The target was RNA 2',3'-cyclic phosphodiesterase from Alicyclobacillus.

Target sequence: MPRLFFGLELPADWKSSLHQVQTSLQARHVHASAWSNPELLHITVLFLGVVEDADQDAIVEAGEQVARLVTPIRLTTGSLGQFSRNKVFWLGLSRNDSDWDKLQALHQAVKGAVLERLPLDLDEKHYRPHITLARKLSTQVDVERLPTPAPLSAVIPDLCLFESTRIDGQLQYPVRARFALSATE

Starting minibinder sequence: SLFEAMEKLEKAFSSGKDKDFEEAFKEIEKELKSKGASENELKLFRFFYKNLLREYEREKKKR

In silico complex, binder last:
């Protein structure tokens, strides 16, 4: 039974820039025991958890349906932050310089399309899109003392269905399906 | 905008009664369309409405 989530792939040139951000933060003594592999950096749209093998086709159909309703999404990175309870350190999105409304609507539509097909328990109350940079923070970080990274901007063309798995002990996110954001006006 | 419509509908659910939700949805949908929303945006708004209904019914069962 795979662990699945819908998400957005980041452009390849974002990954090298974000790796430099991670390195700079480590040099500024942000201490965490689990820095994200730059090749695995992404933005989660909807976490599904462990899914029955028989339900995967319905999840793919939900992704296909929603991708026809949404155009490619402009994203611009924003401020650093943390989820203190979860010990997660992240980079957020600029609300003013991103298609924020479209991203919120995408999350809601994917959630709705999945729930029309499957009785999953998806109880996220507030969608807070972000790029996880590190987990298992050793201490709380004074984010206001850190410089804001230079903004990265791109138009994201696809919604992806990822599997979260370990291959030879290494965390991997193979793409199970890729859906072009193909709405027309 | 679609986000403004979503905020209006969410507010209606926070303060509303069962019989008012469909009427609120229809009024806000009509406003959204009159401001030039595409058919795709109207479909996205309907997904949001259905999510709010599901959440309302789940919270009602917990009581």
């Amino acid at each position: 039974m795979p662990r699945l989530f819908f998400g957005l792939e980041l452009p390849a040139d974002w990954k090298s820039s974000l790796h430099q951000v991670q390195t700079s933060l480590q040099a500024r003594h942000v201490h965490a025991s689990a820095w994200s592999n730059p090749e695995l950096l992404h933005i989660t749209v909807l976490f599904l958890g462990v899914v029955e093998d028989a339900d995967q086709d319905a999840i793919v159909e939900a992704g296909e349906q929603v991708a026809r309703l949404v155009t490619p999404i402009r994203l611009t990175t924003g401020s650093l932050g943390q989820f203190s309870r979860n010990k997660v350190f992240w980079l957020g999105l600029s609300r003013n310089d991103s298609d924020w409304d479209k991203l919120q609507a995408l999350h809601q539509a994917v959630k709705g399309a999945v729930l029309e097909r499957l009785p999953l328990d998806l109880d996220e109350k507030h969608y807070r899109p972000h790029i996880t940079l590190a987990r298992k923070l050793s201490t709380q970080v004074d984010v206001e003392r850190l410089p804001t990274p230079a903004p990265l901007s791109a138009v994201i063309p696809d919604l992806c269905l990822f599997e979260s798995t370990r291959i030879d002990g290494q965390l991997q996110y193979p793409v199970r399906a890729r859906f072009a954001l193909s709405a027309t006006e | 905008s679609l986000f403004e419509a979503m905020e209006k509908l969410e507010k209606a659910f926070s303060s509303g009664k069962d019989k008012d939700f469909e009427e609120a949805f229809k009024e806000i949908e009509k406003e959204l369309k009159s401001k030039g929303a595409s058919e795709n945006e109207l479909k996205l708004f309907r997904f949001f409405y259905k999510n709010l209904l599901r959440e309302y019914e789940r919270e009602k069962k917990k009581r």

All structures and binding outcomes described here were predicted by computer, not measured.

## Variant 1: Phe47 to Ile

Phe47, on the binder's third helix, lay against the target's Leu69, Ala109, Gly112 and Ala113. Changing it to Ile left predicted affinity about the same, so the starting design remained the parent, the design on which the next change was made.

The smaller Ile kept only Ala109 and Gly112. The binder's Leu2 and Met6 gained contacts, while its Asn51 lost its hydrogen bonds to the target's Gln108. Gains and losses may have cancelled.

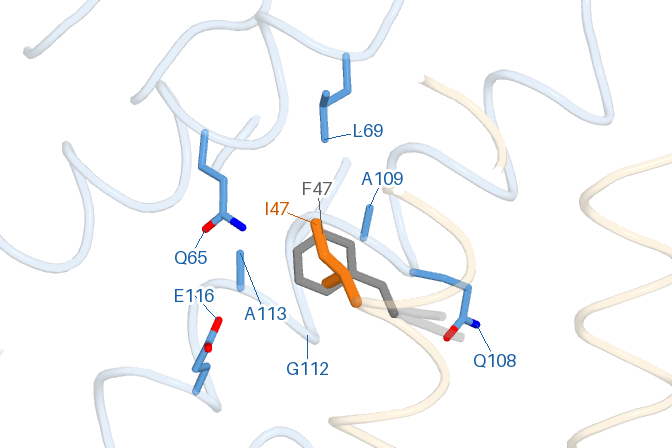
Phe47 (gray) to Ile (orange), with target residues in blue, including Leu69, Ala109, Gly112 and Ala113. The close-ups each come from a single predicted structure, whose polar contacts are dashed; the text goes by what most predictions agree on, which may be fewer bonds.

## Variant 2: Asn51 to Gly

Asn51, one turn further along the binder's third helix, hydrogen-bonded to the side chain and backbone of the target's Gln108 and touched its Lys111. With Gly there, predicted affinity increased, and this variant became the parent.

Gly51 made a backbone hydrogen bond to Lys111, and the binder shifted. Its Phe3, Phe47 and Phe48 reached the target's Lys102, Gln65 and Ala105, respectively, and Phe47 left Gly112. Removing the side chain probably let the helix settle into a better position, outweighing glycine's usual cost to helix stability.

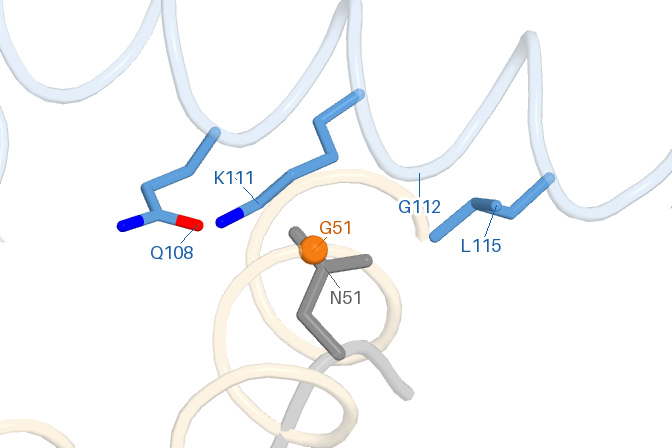
Asn51 to Gly, with the target's Gln108, Lys111, Gly112 and Leu115.

## Variant 3: Arg58 to Tyr

Near the end of the third helix, the binder's Arg58 formed a salt bridge with the target's Asp121 and touched its Glu124. Tyr made no clear difference to predicted affinity and was not kept.

The ring rested on the target's Glu124 and Lys125, perhaps making up for the loss of both the salt bridge and the hydrogen bond from the binder's Gly51.

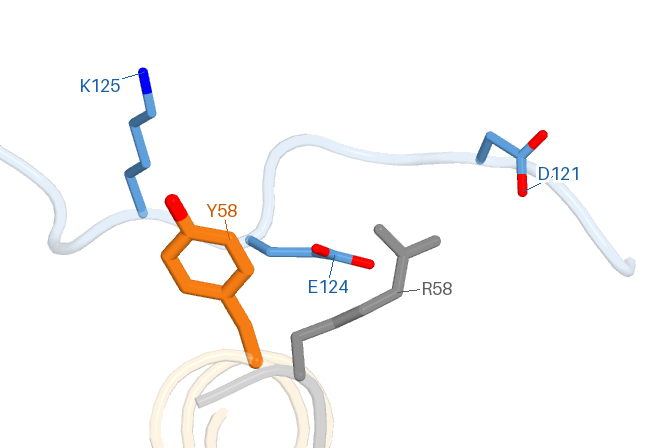
Arg58 to Tyr, beside the target's Asp121, Glu124 and Lys125.

## Variant 4: Phe47 to Ile

In the parent carrying Gly51, Phe47 touched the target's Gln65, Leu69, Ala109 and Ala113. Changing it to Ile increased predicted affinity, giving a new parent with both Ile47 and Gly51.

Ile47 retained Gln65 and Ala113 as the binder shifted again. Some contacts were lost, but its Leu2 reached the target's Ala105, and its Phe3 moved onto Gln104 and Gln108. The same change had been neutral alongside Asn51, so the smaller side chain apparently helped only once Gly51 had let the binder reposition.

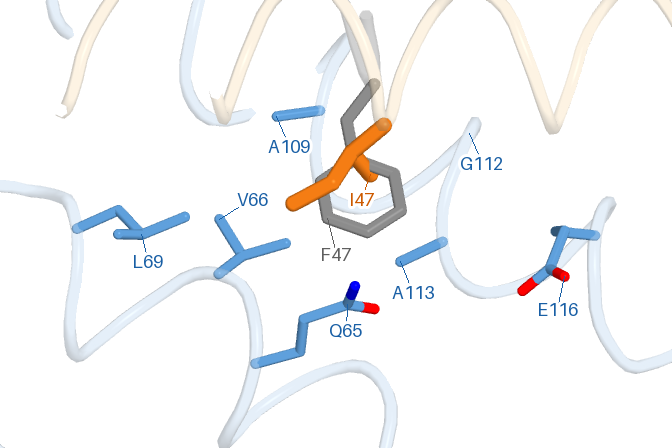
Phe47 to Ile, among target residues including Gln65, Leu69, Ala109 and Ala113.

## Variant 5: Lys43 to Ala

The binder's Lys43, early in the third helix, leaned on the target's Leu69. Predicted affinity held steady when it was shortened to Ala, and the parent was retained.

Ala still touched Leu69, suggesting that this contact needed neither lysine's length nor its charge.

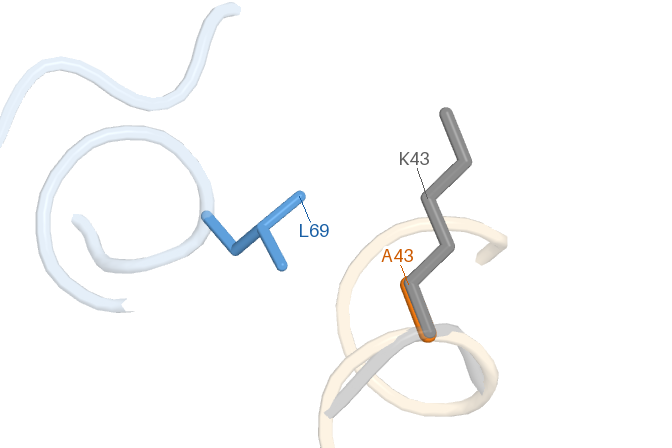
Lys43 to Ala, next to the target's Leu69.

## Variant 6: Glu27 to Ala

Glu27 sat on the binder's second helix and had no lasting contact with the target. The Ala variant roughly matched the parent in predicted affinity and was set aside.

Ala made no stable contact either, so the position was probably too remote for the lost charge to matter.

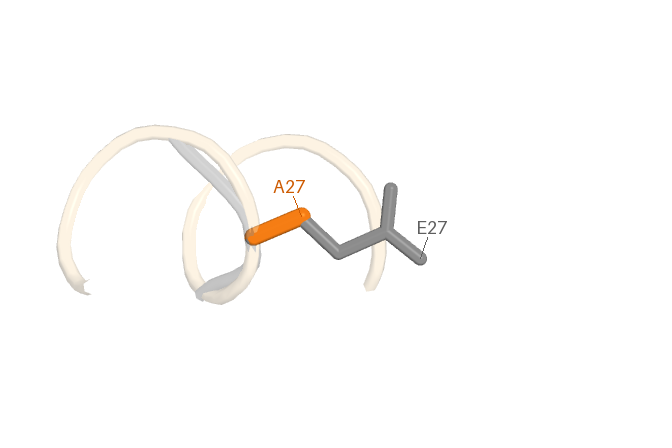
Glu27 to Ala, with no target residue near enough to show.

## Variant 7: Arg54 to Trp

Arg54, on the binder's third helix, lay against the target's Glu116. Replacing it with Trp decreased predicted affinity sharply, and the parent kept Arg.

Trp instead touched the target's Leu115, Leu122 and Glu124, while the binder's Met6 and Leu44 lost the target's Ala109 and Val66. A flexible, positive side chain likely suited this acidic neighborhood better than a bulky, neutral ring, which may also have disturbed packing further away.

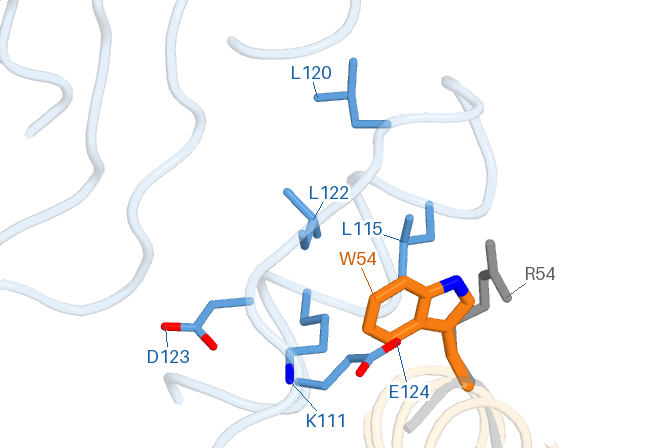
Arg54 to Trp, with the old binder overlaid on the new pose and target residues including Leu115, Leu122 and Glu124.

## Variant 8: Leu2 to Phe

At the start of the first helix, the binder's Leu2 touched the target's Ala105. Predicted affinity decreased with Phe in its place, so the change was dropped.

Phe still reached only Ala105. The third helix gained some contacts, but the binder's Phe3, Met6 and Leu44 lost the target's Gln108, Ala109 and Val66, respectively. The larger ring may have kept the first helix from lying snugly against the target.

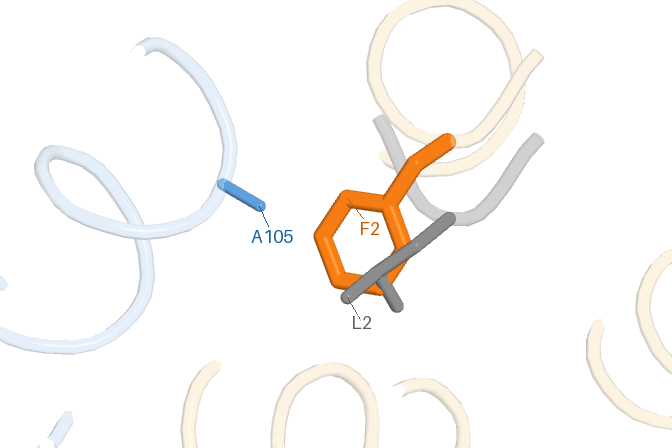
Leu2 to Phe, beside the target's Ala105.

## Variant 9: Glu59 to Lys

Glu59, late in the binder's third helix, had no consistent partner on the target. Reversing its charge with Lys left predicted affinity essentially unchanged, and the parent stood.

Lys formed a salt bridge with the target's Glu124. Exposed ion pairs often gain little over the same charges surrounded by water, which could explain the lack of benefit.

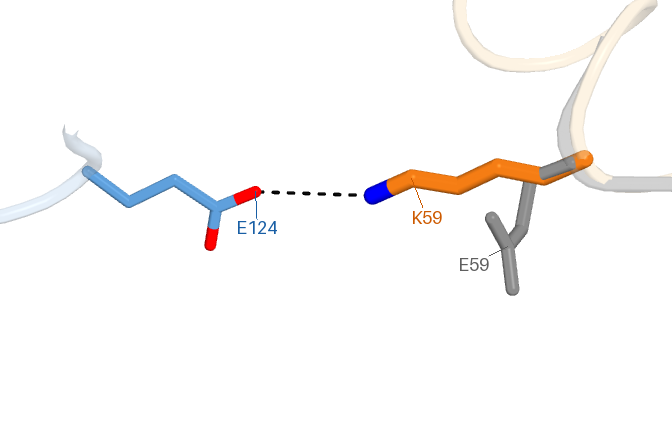
Glu59 to Lys, with the target's Glu124.

## Variant 10: Glu29 to Arg

The binder's Glu29, on the second helix, made no persistent target contact. A change to Arg had little effect on predicted affinity and was not carried forward.

Arg found no partner either. The binder's Arg58 stopped packing against the target's Leu118, apparently at little cost.

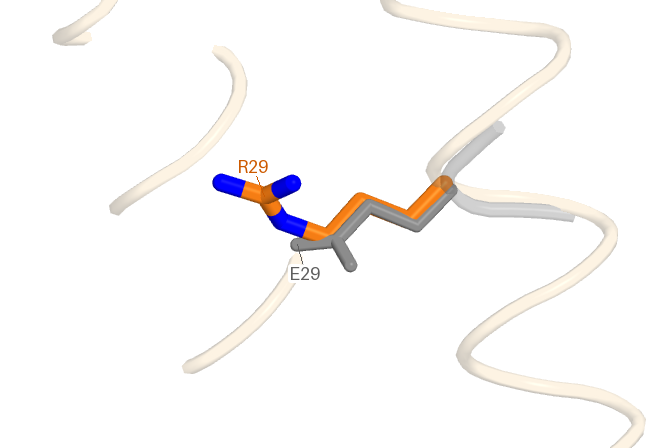
Glu29 to Arg, with no target residue close enough to appear.

## Variant 11: Phe3 to Leu

On the first helix, the binder's Phe3 rested against the target's Gln104 and Gln108. Predicted affinity was similar with Leu, and Phe stayed in the parent.

Leu kept Gln104 and touched the target's Asp101 in place of Gln108. A sizeable nonpolar side chain seemed sufficient here, aromatic or not.

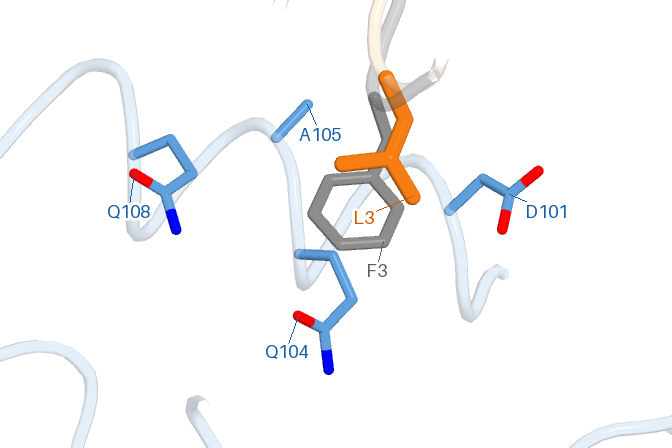
Phe3 to Leu, near the target's Asp101, Gln104, Ala105 and Gln108.

## Variant 12: Glu59 to Arg

The binder's Glu59, still without a regular target contact, was next changed to Arg. No appreciable change in predicted affinity followed, and the parent was kept.

Like Lys, Arg paired with the target's Glu124. The binder's Glu10 also gained a hydrogen bond to the target's Gln108 and a salt bridge with its Lys111, while two packing contacts disappeared. Again, the added polar contacts may have only repaid the cost of shedding water.

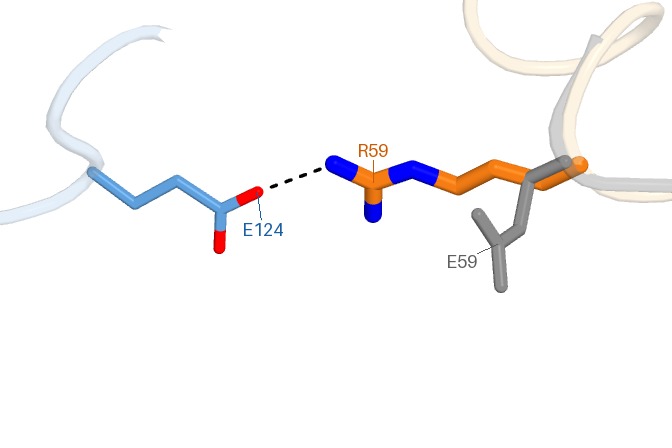
Glu59 to Arg, next to the target's Glu124.

## Variant 13: Phe25 to Tyr

Phe25, on the binder's second helix, did not steadily touch the target. Adding a hydroxyl by changing it to Tyr left predicted affinity near that of the parent, which was retained.

Tyr also stayed off the target, and the binder seemed to accommodate the extra group.

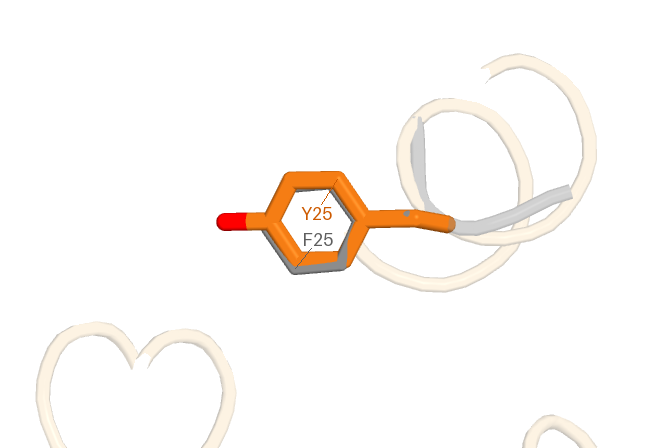
Phe25 to Tyr, with no target residue within drawing range.

## Variant 14: Ser1 to Gln

Ser1, in the loop at the binder's N terminus, only grazed the target's Asp101. With Gln, predicted affinity stayed level, and the change was not adopted.

The longer side chain hydrogen-bonded to Asp101, but a bond at a chain end, which is usually mobile and exposed, probably added little.

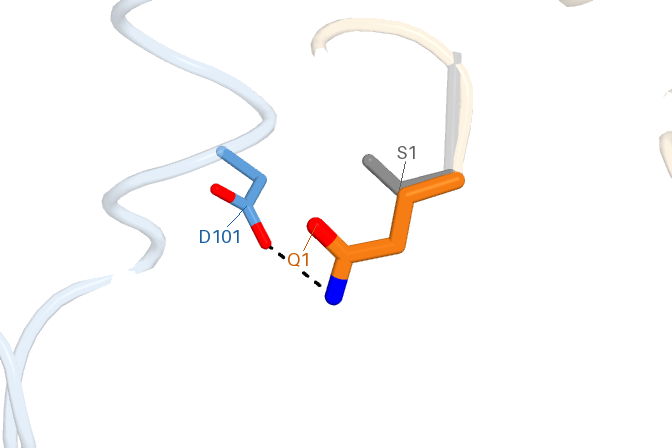
Ser1 to Gln, beside the target's Asp101.

## Variant 15: Asn40 to Ile

At the beginning of the third helix, the binder's Asn40 sat against the target's Leu69. The change to Ile brought a large decrease in predicted affinity and was discarded.

Ile kept Leu69 and added the target's Ala183. The binder's Leu44 lost the target's Val66, but that also happened in neutral variants, so the contacts did not explain the result. Possibly the branched, nonpolar Ile suited the start of this helix less well than Asn.

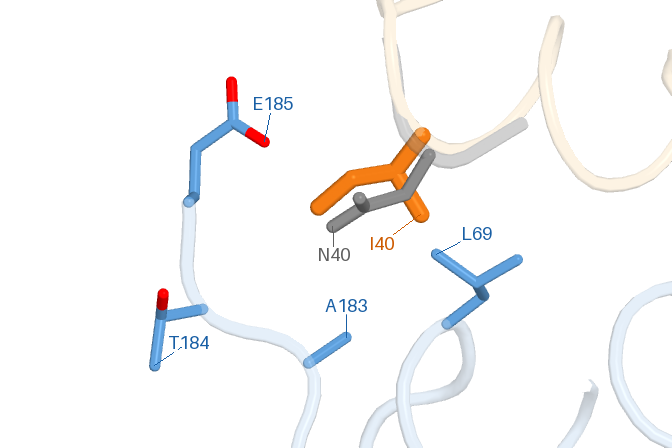
Asn40 to Ile, with the target's Leu69, Ala183, Thr184 and Glu185.

## The resulting design

The best design was variant 4, which combined Asn51 to Gly with Phe47 to Ile. Its predicted affinity was far higher than that of the starting design, and its interface was modelled with confidence.

Final sequence: SLFEAMEKLEKAFSSGKDKDFEEAFKEIEKELKSKGASENELKLFRIFYKGLLREYEREKKKR

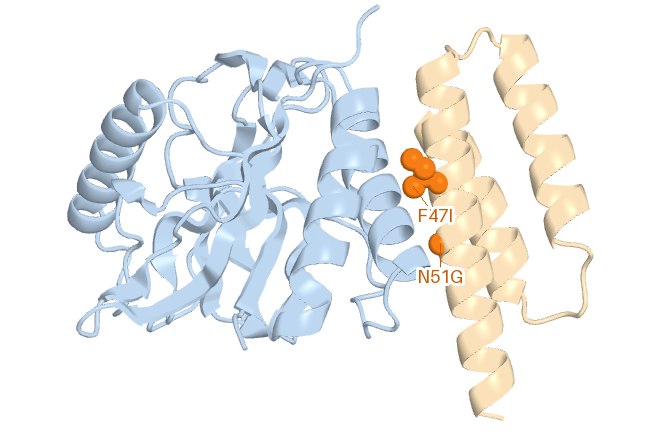
The final complex, with the target pale blue, the binder pale orange and the side chains that differ from the start as orange spheres.

The predictions favored a binder that laid two helices on the target's helical surface. On the third helix, the nonpolar Leu44 covered the target's Val66, Leu69 and Val70, Ile47 met its Gln65 and Ala113, and Phe48 met its Gln108. On the first helix, Leu2, Phe3 and Met6 together covered the target's Gln104, Ala105, Gln108 and Ala109. Toward the binder's C terminus, Arg54 lay against the target's Glu116, and Arg58 hydrogen-bonded to the target backbone at Leu115 and Leu118.

Above all, the predictions favored less bulk in the middle of the binder's third helix: Gly at 51 and, with that in place, Ile at 47. They also preferred Leu at binder position 2, the small polar Asn at 40 and the positive Arg at 54, while tolerating Leu at 3 and Ala at 43. Extra polar contacts near the binder's ends and changes on its second helix brought no predicted gain. The changes to avoid were those that added nonpolar bulk around the edge of the interface: Phe at 2 and, especially, Ile at 40 and Trp at 54.